Interviewer: The target is a peptidyl-prolyl cis-trans isomerase from a flowering plant, with this sequence: MCRIHFTESKLRISVRQGSTIEGLQEFSDQVKKMSNPKVFLDILIGKMKAGRVVMELFADITPKTVENFRALCTGEKGIGISGKPLHYKGSAFHRIIPSFMCQGGDFTNGNGTGGESIYGAKFADENFRVKHTGPGVLSMANAGPNTNGSQFFICTEKTTWLDGKHVVFGKVVDGYSVVKEMEKVGSGSGKTSATVVIEDCGQITEN

The starting binder is a nanobody, numbered sequentially along its chain: QVQLQESGGGLVQPGGSLRLSCAASGTDLAQSIIGWYRQAPGKERELVASINGKGTIYYAESVEGRFTISRDNVKNTLYLQMNSLKPEDTAMYYCRDIFSYSWGQGTQVTVSS

A model of the two together, with the target as the first chain:
């Protein structure tokens, strides 16, 4: 007989003797998913406030990669090695390719050559357990194996050729229509016809 | 594991034509977005043309109407037909996935006036 007490939800479940290991695993997976952080990006396209994108971050699968992204959304780590804030606020989606993805997170150079993780300049590929299965997938951009910094992309299509090369760590759970509006200002080269900026960002907390 | 091999470059007179080839292994060109890039001396690399899995094609303004990108899914090969070549087209030409981090050896195109 075990009891789990979880103060942020009504997840008080008594597991009686005779519960299967599979049943306990399913319960543990549900608890982990309920604790996965959610973050938001408020998007400005040119002068238009396009709305909010909300993402679930898979801390249960890629905790190190998630913690990096979550902290860069809140800005809580302060100033990085570059001398700039470790914070996505004010940074651009510098590369948007229709029917593929929207890429951003270069808060040091703004053009795809920069970025910085909360762990230092770069960190290793954590794992490739989650695949690029379709629109709304959130994945790390990089410059080759084990070069994760702060750059990321939101898929607008299934991108299976990136599997095993880019770490998937979350998904859009609300506001995908905003991502579609971002996609409209992209191009085949990735140059945007209007600026796409993270006007505000942070972690969504319940209470 | 992905290998992309460029070929078909050479020396050509202004107004001439060349056809570049990019043989791929370790990836399926029909499922990815593959493009031709070029780098002229002293300049940054630029995307010249690309084609996605649905067959949607992009051309840089500087080459539109003169260059034609195509893909042979059976041979897993990307092509760039370059017509009406100008001295400004002189560059090292590379094929790659537009999201890739690595560059191949490339193939040199020289348009000599």
């Amino acid at each position: 007989m075990c009891r789990i007490h979880f103060t942020e939800s009504k997840l008080r479940i008594s597991v009686r003797q005779g519960s299967t290991i599979e049943g306990l695993q399913e319960f543990s997976d549900q608890v982990k998913k309920m604790s996965n952080p959610k973050v938001f990006l408020d998007i400005l396209i040119g002068k238009m406030k396009a709305g909010r994108v909300v993402m679930e971050l898979f801390a249960d699968i890629t905790p190190k990669t998630v913690e990096n992204f979550r902290a860069l959304c809140t800005g809580e780590k302060g100033i990085g090695i570059s001398g700039k804030p470790l914070h996505y606020k004010g940074s651009a989606f510098h590369r948007i390719i229709p029917s593929f993805m929207c890429q951003g997170g270069d808060f040091t150079n703004g053009n795809g050559t920069g970025g910085e993780s909360i762990y230092g300049a770069k960190f290793a590929d954590e794992n490739f357990r989650v695949k690029h299965t379709g629109p709304g997938v959130l994945s790390m951009a990089n410059a080759g194996p084990n070069t994760n910094g702060s750059q990321f992309f939101i898929c607008t299509e299934k991108t299976t050729w990136l599997d095993g090369k880019h770490v998937v760590f979350g998904k859009v759970v609300d506001g995908y229509s905003v991502v579609k509006e971002m996609e409209k200002v992209g191009s085949g080269s990735g140059k945007t016809s209007a600026t796409v900026v993270i006007e505000d960002c942070g972690q969504i907390t319940e209470n | 594991q992905v290998q992309l091999q460029e070929s078909g470059g050479g020396l050509v007179q202004p107004g001439g034509s060349l056809r570049l080839s990019c043989a791929a292994s370790g990836t399926d060109l029909a499922q990815s977005i593959i493009g031709w890039y070029r780098q002229a001396p002293g300049k940054e690399r630029e995307l010249v043309a690309s084609i996605n899995g649905k067959g949607t094609i992009y051309y840089a303004e500087s080459v539109e109407g003169r260059f034609t990108i195509s893909r042979d899914n059976v041979k897993n090969t990307l092509y760039l037909q370059m017509n009406s070549l100008k001295p400004e087209d002189t560059a090292m030409y590379y094929c790659r996935d537009i999201f890739s981090y690595s560059w191949g050896q490339g193939t040199q195109v020289t348009v000599s006036s």

How does it sit?

Designer: All structures and binding effects here are computed, not measured. The binder's CDR3 loop sets F99 among target F100, M101, F153, L162 and H166. Beside it, I98 touches target I97 and F100 and hydrogen-bonds through its backbone to target R95. Binder D97 hydrogen-bonds to target W161, and binder Y101 rests on target A143.

In CDR1, S32 and I33 meet target W161, with I33 also reaching target F100. In CDR2, K54 forms a salt bridge with target E157, and Y58 covers target G188 and S189. Framework L47 also touches that serine.

Interviewer: What happens with L29I, S32I, I33Y and Y101I in the binder?

Designer: Predicted affinity is lower. The variant has no reliable placement, so the old contacts with target W161, F100 and A143 cannot be confirmed, and no single change can be blamed. The starting design remains the current lead.

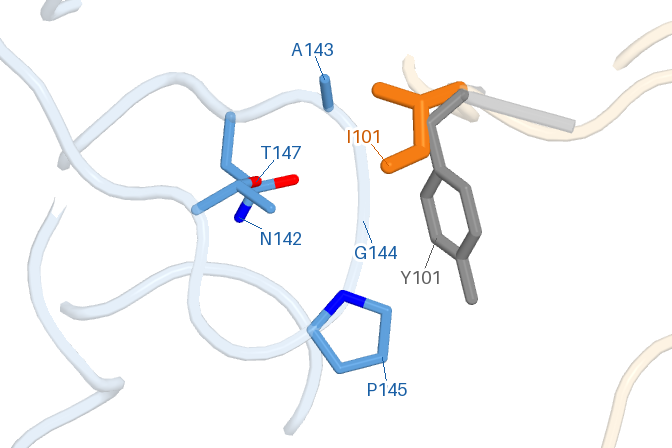
Y101I near target N142 and A143, with the old side chain gray, the new one orange and target residues blue. Here and below, any dashes link polar atoms that lie close in one sampled model; only those that persist from model to model count as bonds in the text.

Interviewer: And I33V, S50W and Y58L?

Designer: Predicted affinity is much lower, with no clear binding mode. Valine may offer less surface to target F100 and W161, while tryptophan adds bulk where serine only grazes target G188. Leucine also removes the ring covering that glycine.

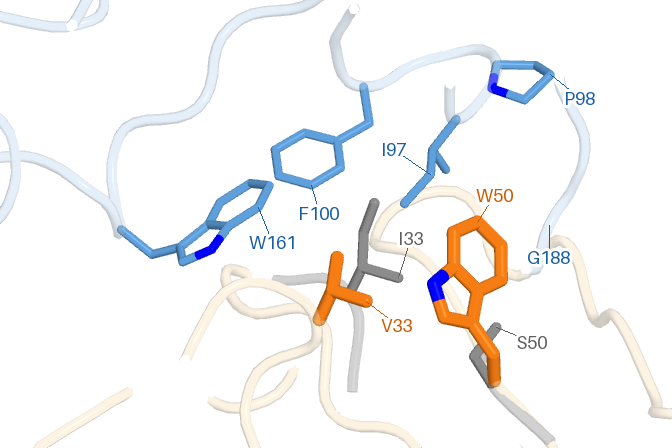
I33V and S50W with target F100, W161 and G188.

Interviewer: What about I33Y, G53P, T56R and F99M?

Designer: These are predicted to boost binding greatly, and the variant becomes the current lead. Positions 53 and 56 go from no steady contact to working parts of the interface: proline lies against target W161, and arginine pairs with target E157 and hydrogen-bonds to the backbone of target S99. A proline ring suits tryptophan's flat face, and may stiffen CDR2.

Binder Y33 keeps target F100 but leaves W161, while binder M99 retains target F100, F153 and H166 but leaves M101 and L162. Binder S32 also loses target W161, and binder I98 loses target I97. The new CDR2 contacts may outweigh these losses, though none of the changes is isolated.

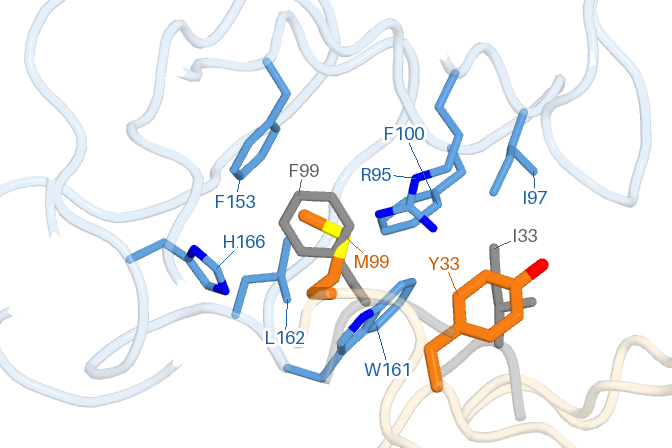
F99M and I33Y with target F100, F153, W161 and H166.

Interviewer: From there, what do T27Q, Y58S and M99S do?

Designer: They are computed to be strongly unfavorable, and the pose is uncertain. Binder T27 only brushes target K165, so I suspect the serines: one removes the ring over target G188, and the other probably underfills the hydrophobic pocket.

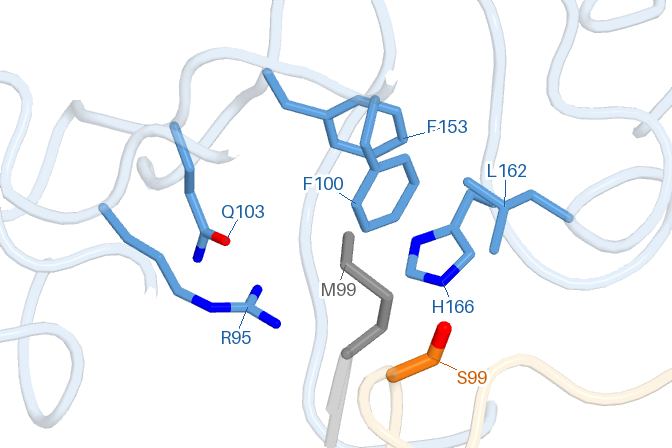
M99S with target F100, F153 and H166.

Interviewer: How do Y33A, I98L and Y101V fare?

Designer: Predicted affinity falls sharply. Binder A33 loses target F100 and just skims W161. Binder L98 keeps the backbone bond to target R95 but also loses F100, suggesting that shape matters even between isomers. Valine still touches target A143, and binder K54 gains a hydrogen bond to the backbone of target K158, apparently without compensating.

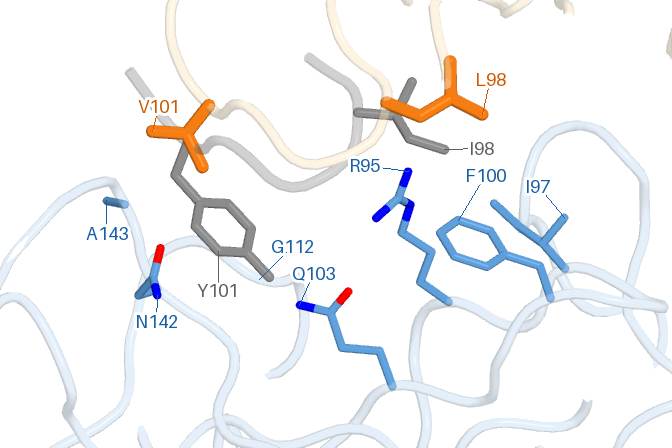
Y101V and I98L with target R95, F100 and A143.

Interviewer: Suppose the changes are T27V, Y58S, I98K and Y101P.

Designer: That set is predicted to diminish binding greatly, and no trustworthy complex emerges. Lysine would put positive charge near target R95, proline could distort CDR3, and serine again strips the ring from binder position 58.

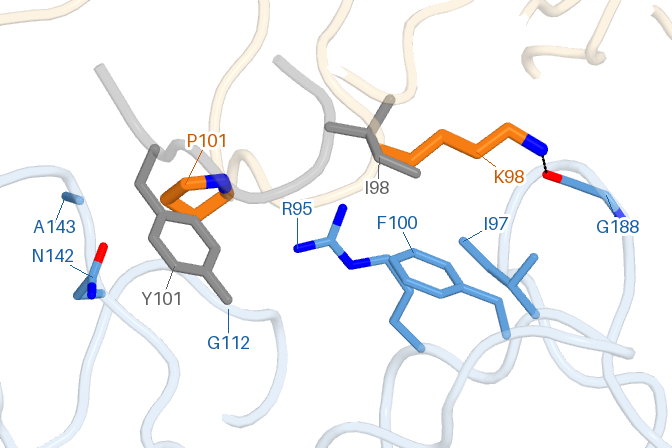
I98K and Y101P with target R95, F100 and A143.

Interviewer: What of Y33L, P53H and M99E?

Designer: Predicted affinity is far lower, and the placement is unresolved. Glutamate would bury a charge where methionine meets target F100 and F153, which is usually costly. The other changes replace the side chains lying on target F100 and W161.

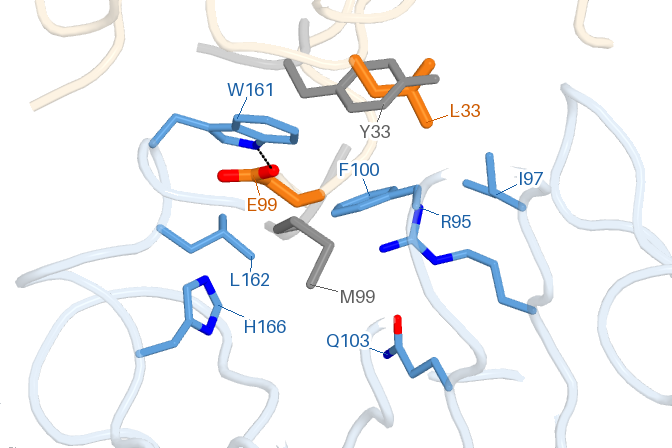
M99E and Y33L with target F100, W161 and H166.

Interviewer: And P53R, Y58V and I98N?

Designer: The combination is computed to be highly unfavorable. Without a dependable pose I can only infer why: asparagine is a polar substitute against target F100, valine covers less of target G188 and S189, and arginine lacks proline's compact shape beside target W161.

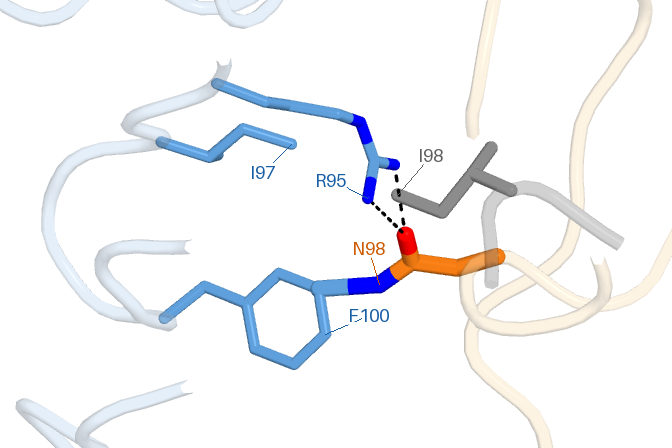
I98N with target R95, I97 and F100.

Interviewer: What comes of Y33V, R56L, Y58H and I98Y?

Designer: Predicted affinity drops steeply, leaving the binding mode undefined. Leucine cannot reproduce arginine's salt bridge to target E157 or its side-chain hydrogen bonding. Both binder positions 33 and 98 also change shape against target F100, so the causes are entangled.

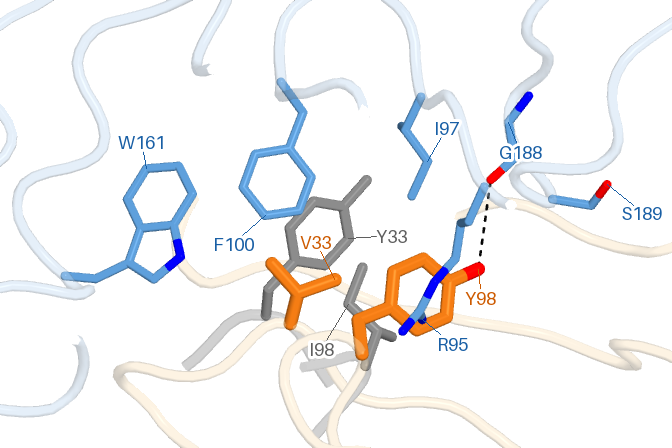
I98Y and Y33V with target R95, F100 and W161.

Interviewer: Take P53A, K54R and Y58K, all in CDR2.

Designer: They are predicted to diminish binding substantially, with no convincing placement. Arginine preserves the charge that binder K54 offers target E157. The likelier costs are losing the proline ring against target W161 and the aromatic ring over target G188 and S189.

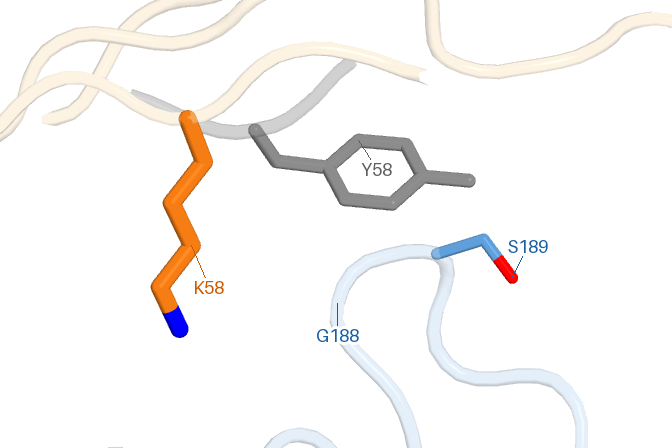
Y58K with target G188 and S189.

Interviewer: How about P53M, I98W and M99W?

Designer: Predicted affinity is much lower, and the fit is uncertain. All are hydrophobic, but adjacent tryptophans may be too bulky for the space by target R95, F100 and F153. Methionine also gives up proline's rigidity.

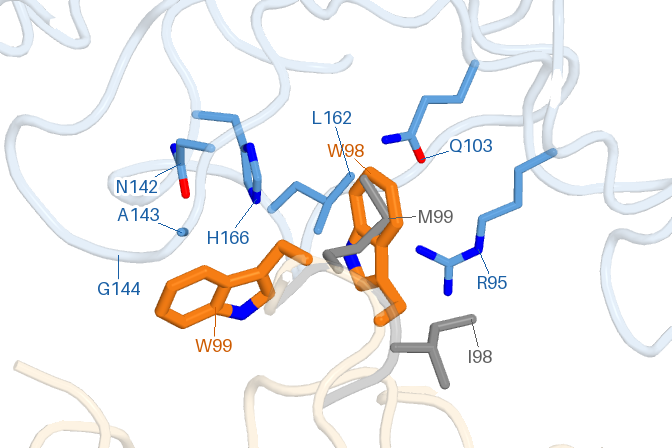
M99W and I98W with target R95, L162 and H166.

Interviewer: What do Y33E, K54Y and Y101F give?

Designer: The result is computed to be very unfavorable, despite new contacts. Binder F101 spreads from target A143 onto A141, N142 and Q151. Binder Y54 stays on target W161 and trades the E157 salt bridge for a hydrogen bond to T160, while binder S32 bonds to target K165. But binder E33 hardly reaches target F100, and losing that aromatic packing may outweigh the additions.

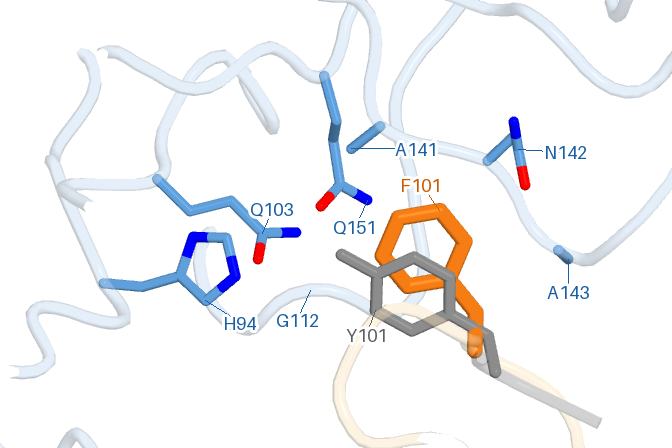
Y101F with target A141, N142, A143 and Q151.

Interviewer: And Q31S, Y58W and Y101R?

Designer: Predicted affinity is higher, making this the current lead. Binder position 31 still only grazes target W161 and K165. Tryptophan covers target G188 and S189 as tyrosine does, and its broader ring may suit the backbone that glycine leaves exposed. Arginine keeps target A143 but approaches the like charge of target K122. The contacts alone don't explain the gain.

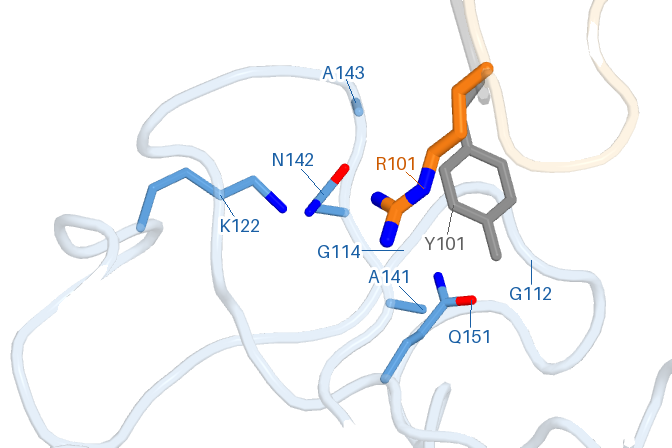
Y101R with target K122, N142 and A143.

Interviewer: Building on that, what about A30S, S32I and S100A?

Designer: They are predicted to boost binding, and all carry into the current lead. Binder positions 30 and 100 have no steady target contact before or after, and I32 gains only a faint touch on target K165. Elsewhere, binder R101 gains a hydrogen bond to the backbone of target N142, while binder K54 loses its salt bridge. The benefit may be indirect, through how the loops settle.

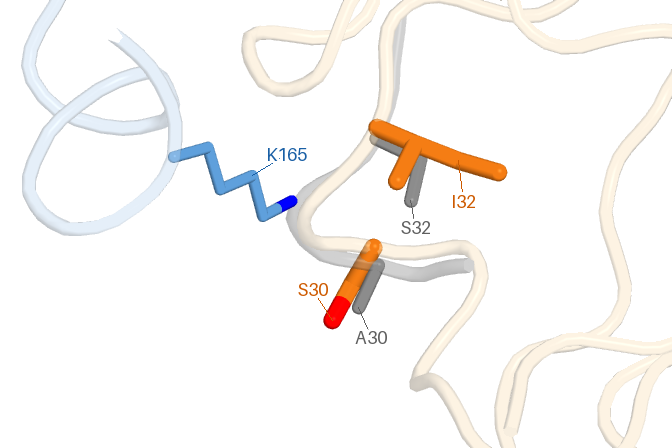
S32I and A30S with target K165.

Interviewer: What follows from S31R, Y33A, W58Y and R101F?

Designer: Predicted affinity is far lower, with no reliable pose. Phenylalanine cannot make arginine's hydrogen bond to target N142, alanine removes the ring against target F100, and binder R31 could repel target K165. Tyrosine at binder position 58 is compatible with earlier leads, so it seems an unlikely sole cause.

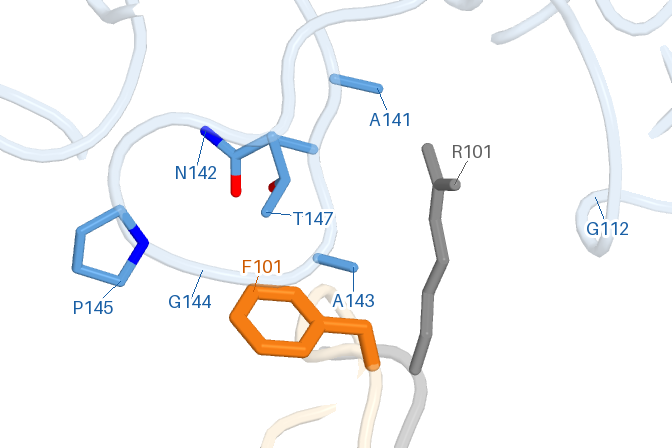
R101F with target A141, N142 and A143.

Interviewer: Consider P53V, R56Q, I98D and M99D.

Designer: These are computed to be deeply unfavorable, and the arrangement is unclear. Although target R95 is nearby, the aspartates replace hydrophobic contacts with target F100 and F153, and would be costly to strip of water. The CDR2 changes may also disturb contacts with target W161 and S99.

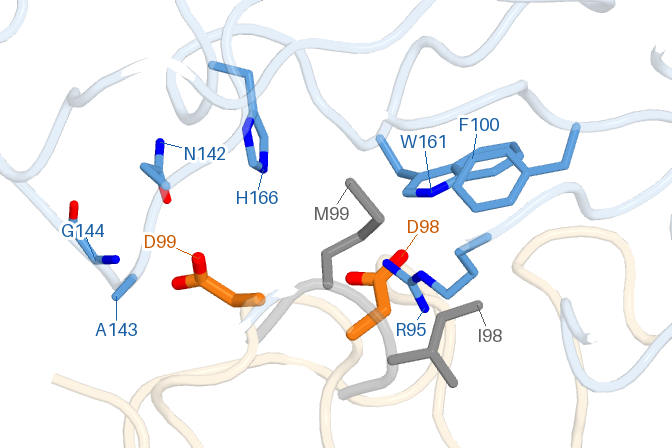
M99D and I98D with target R95, F100 and H166.

Interviewer: What about Y33F, P53V, M99R and R101S?

Designer: Predicted affinity is sharply lower, without a well-defined complex. Arginine would bring charge into the hydrophobic pocket near target R95, and serine is probably too short to maintain the bond to target N142. The milder Y33F cannot be judged separately.

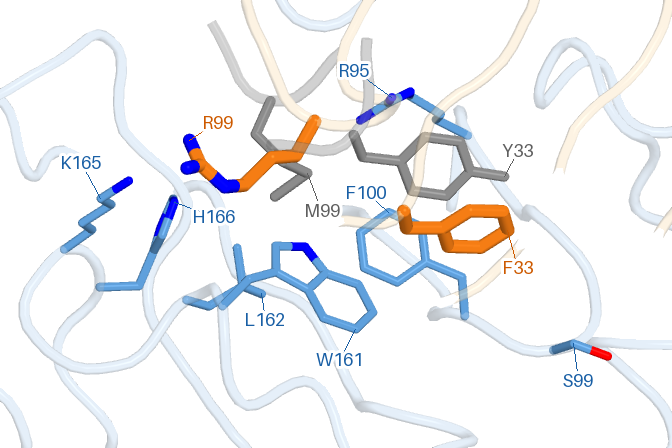
M99R and Y33F with target R95, F100 and W161.

Interviewer: And S31F, Y33F, W58L and M99E?

Designer: The variant is predicted to diminish binding markedly, and its position on the target is doubtful. Glutamate again faces the hydrophobic target F100 and F153, while leucine removes the flat cover over target G188 and S189. Either could contribute.

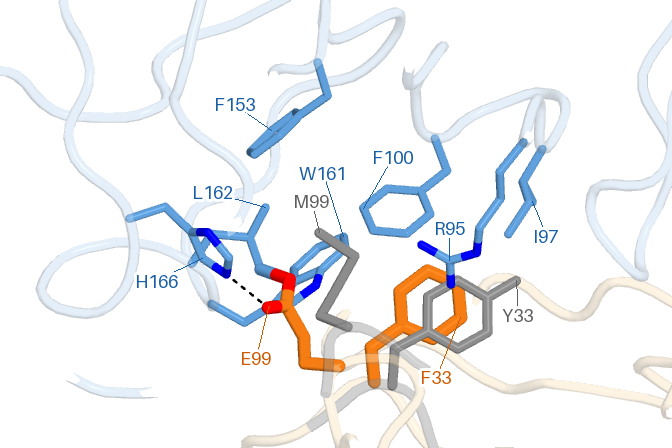
M99E and Y33F with target F100, F153 and W161.

Interviewer: Which design comes out best overall?

Designer: The one carrying A30S, Q31S, S32I, I33Y, G53P, T56R, Y58W, F99M, S100A and Y101R. Its predicted affinity is much higher than the start's, and its interface is modelled with confidence. Its sequence is: QVQLQESGGGLVQPGGSLRLSCAASGTDLSSIYIGWYRQAPGKERELVASINPKGRIWYAESVEGRFTISRDNVKNTLYLQMNSLKPEDTAMYYCRDIMARSWGQGTQVTVSS

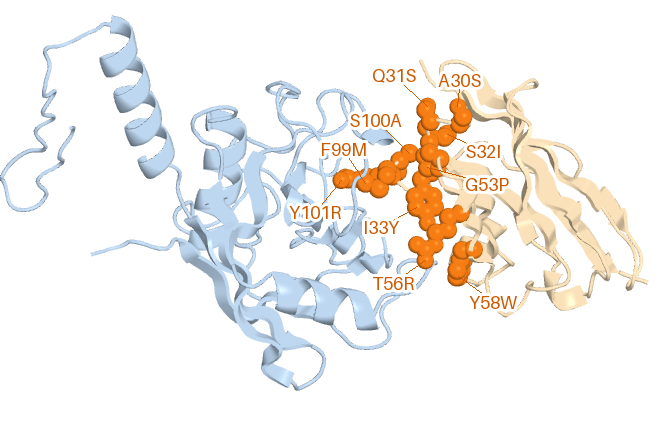
The whole final complex, with the target pale blue, the binder pale orange and side chains differing from the start as orange spheres.

Interviewer: So what does this target want from a binder?

Designer: The predictions favor a closely fitted hydrophobic center around target F100 and F153. The binder supplies Y33, I98 and M99, with the backbone of I98 bonded to target R95. Around that center, they favor binder P53 against target W161 and a broad aromatic ring at binder position 58 over target G188 and S189, alongside framework L47. At the edges, long hydrogen-bond donors fit: binder R56 reaches target S99, and binder R101 reaches the backbone of target N142 while resting on A143.

Because the changes come in groups, these preferences are inferences. With that caution, the predictions argue against charged, small polar or very bulky side chains at binder positions 98 and 99, against replacing Y33 or P53, and against dropping the ring at 58. They do not favor extra peripheral contacts at the expense of packing against target F100.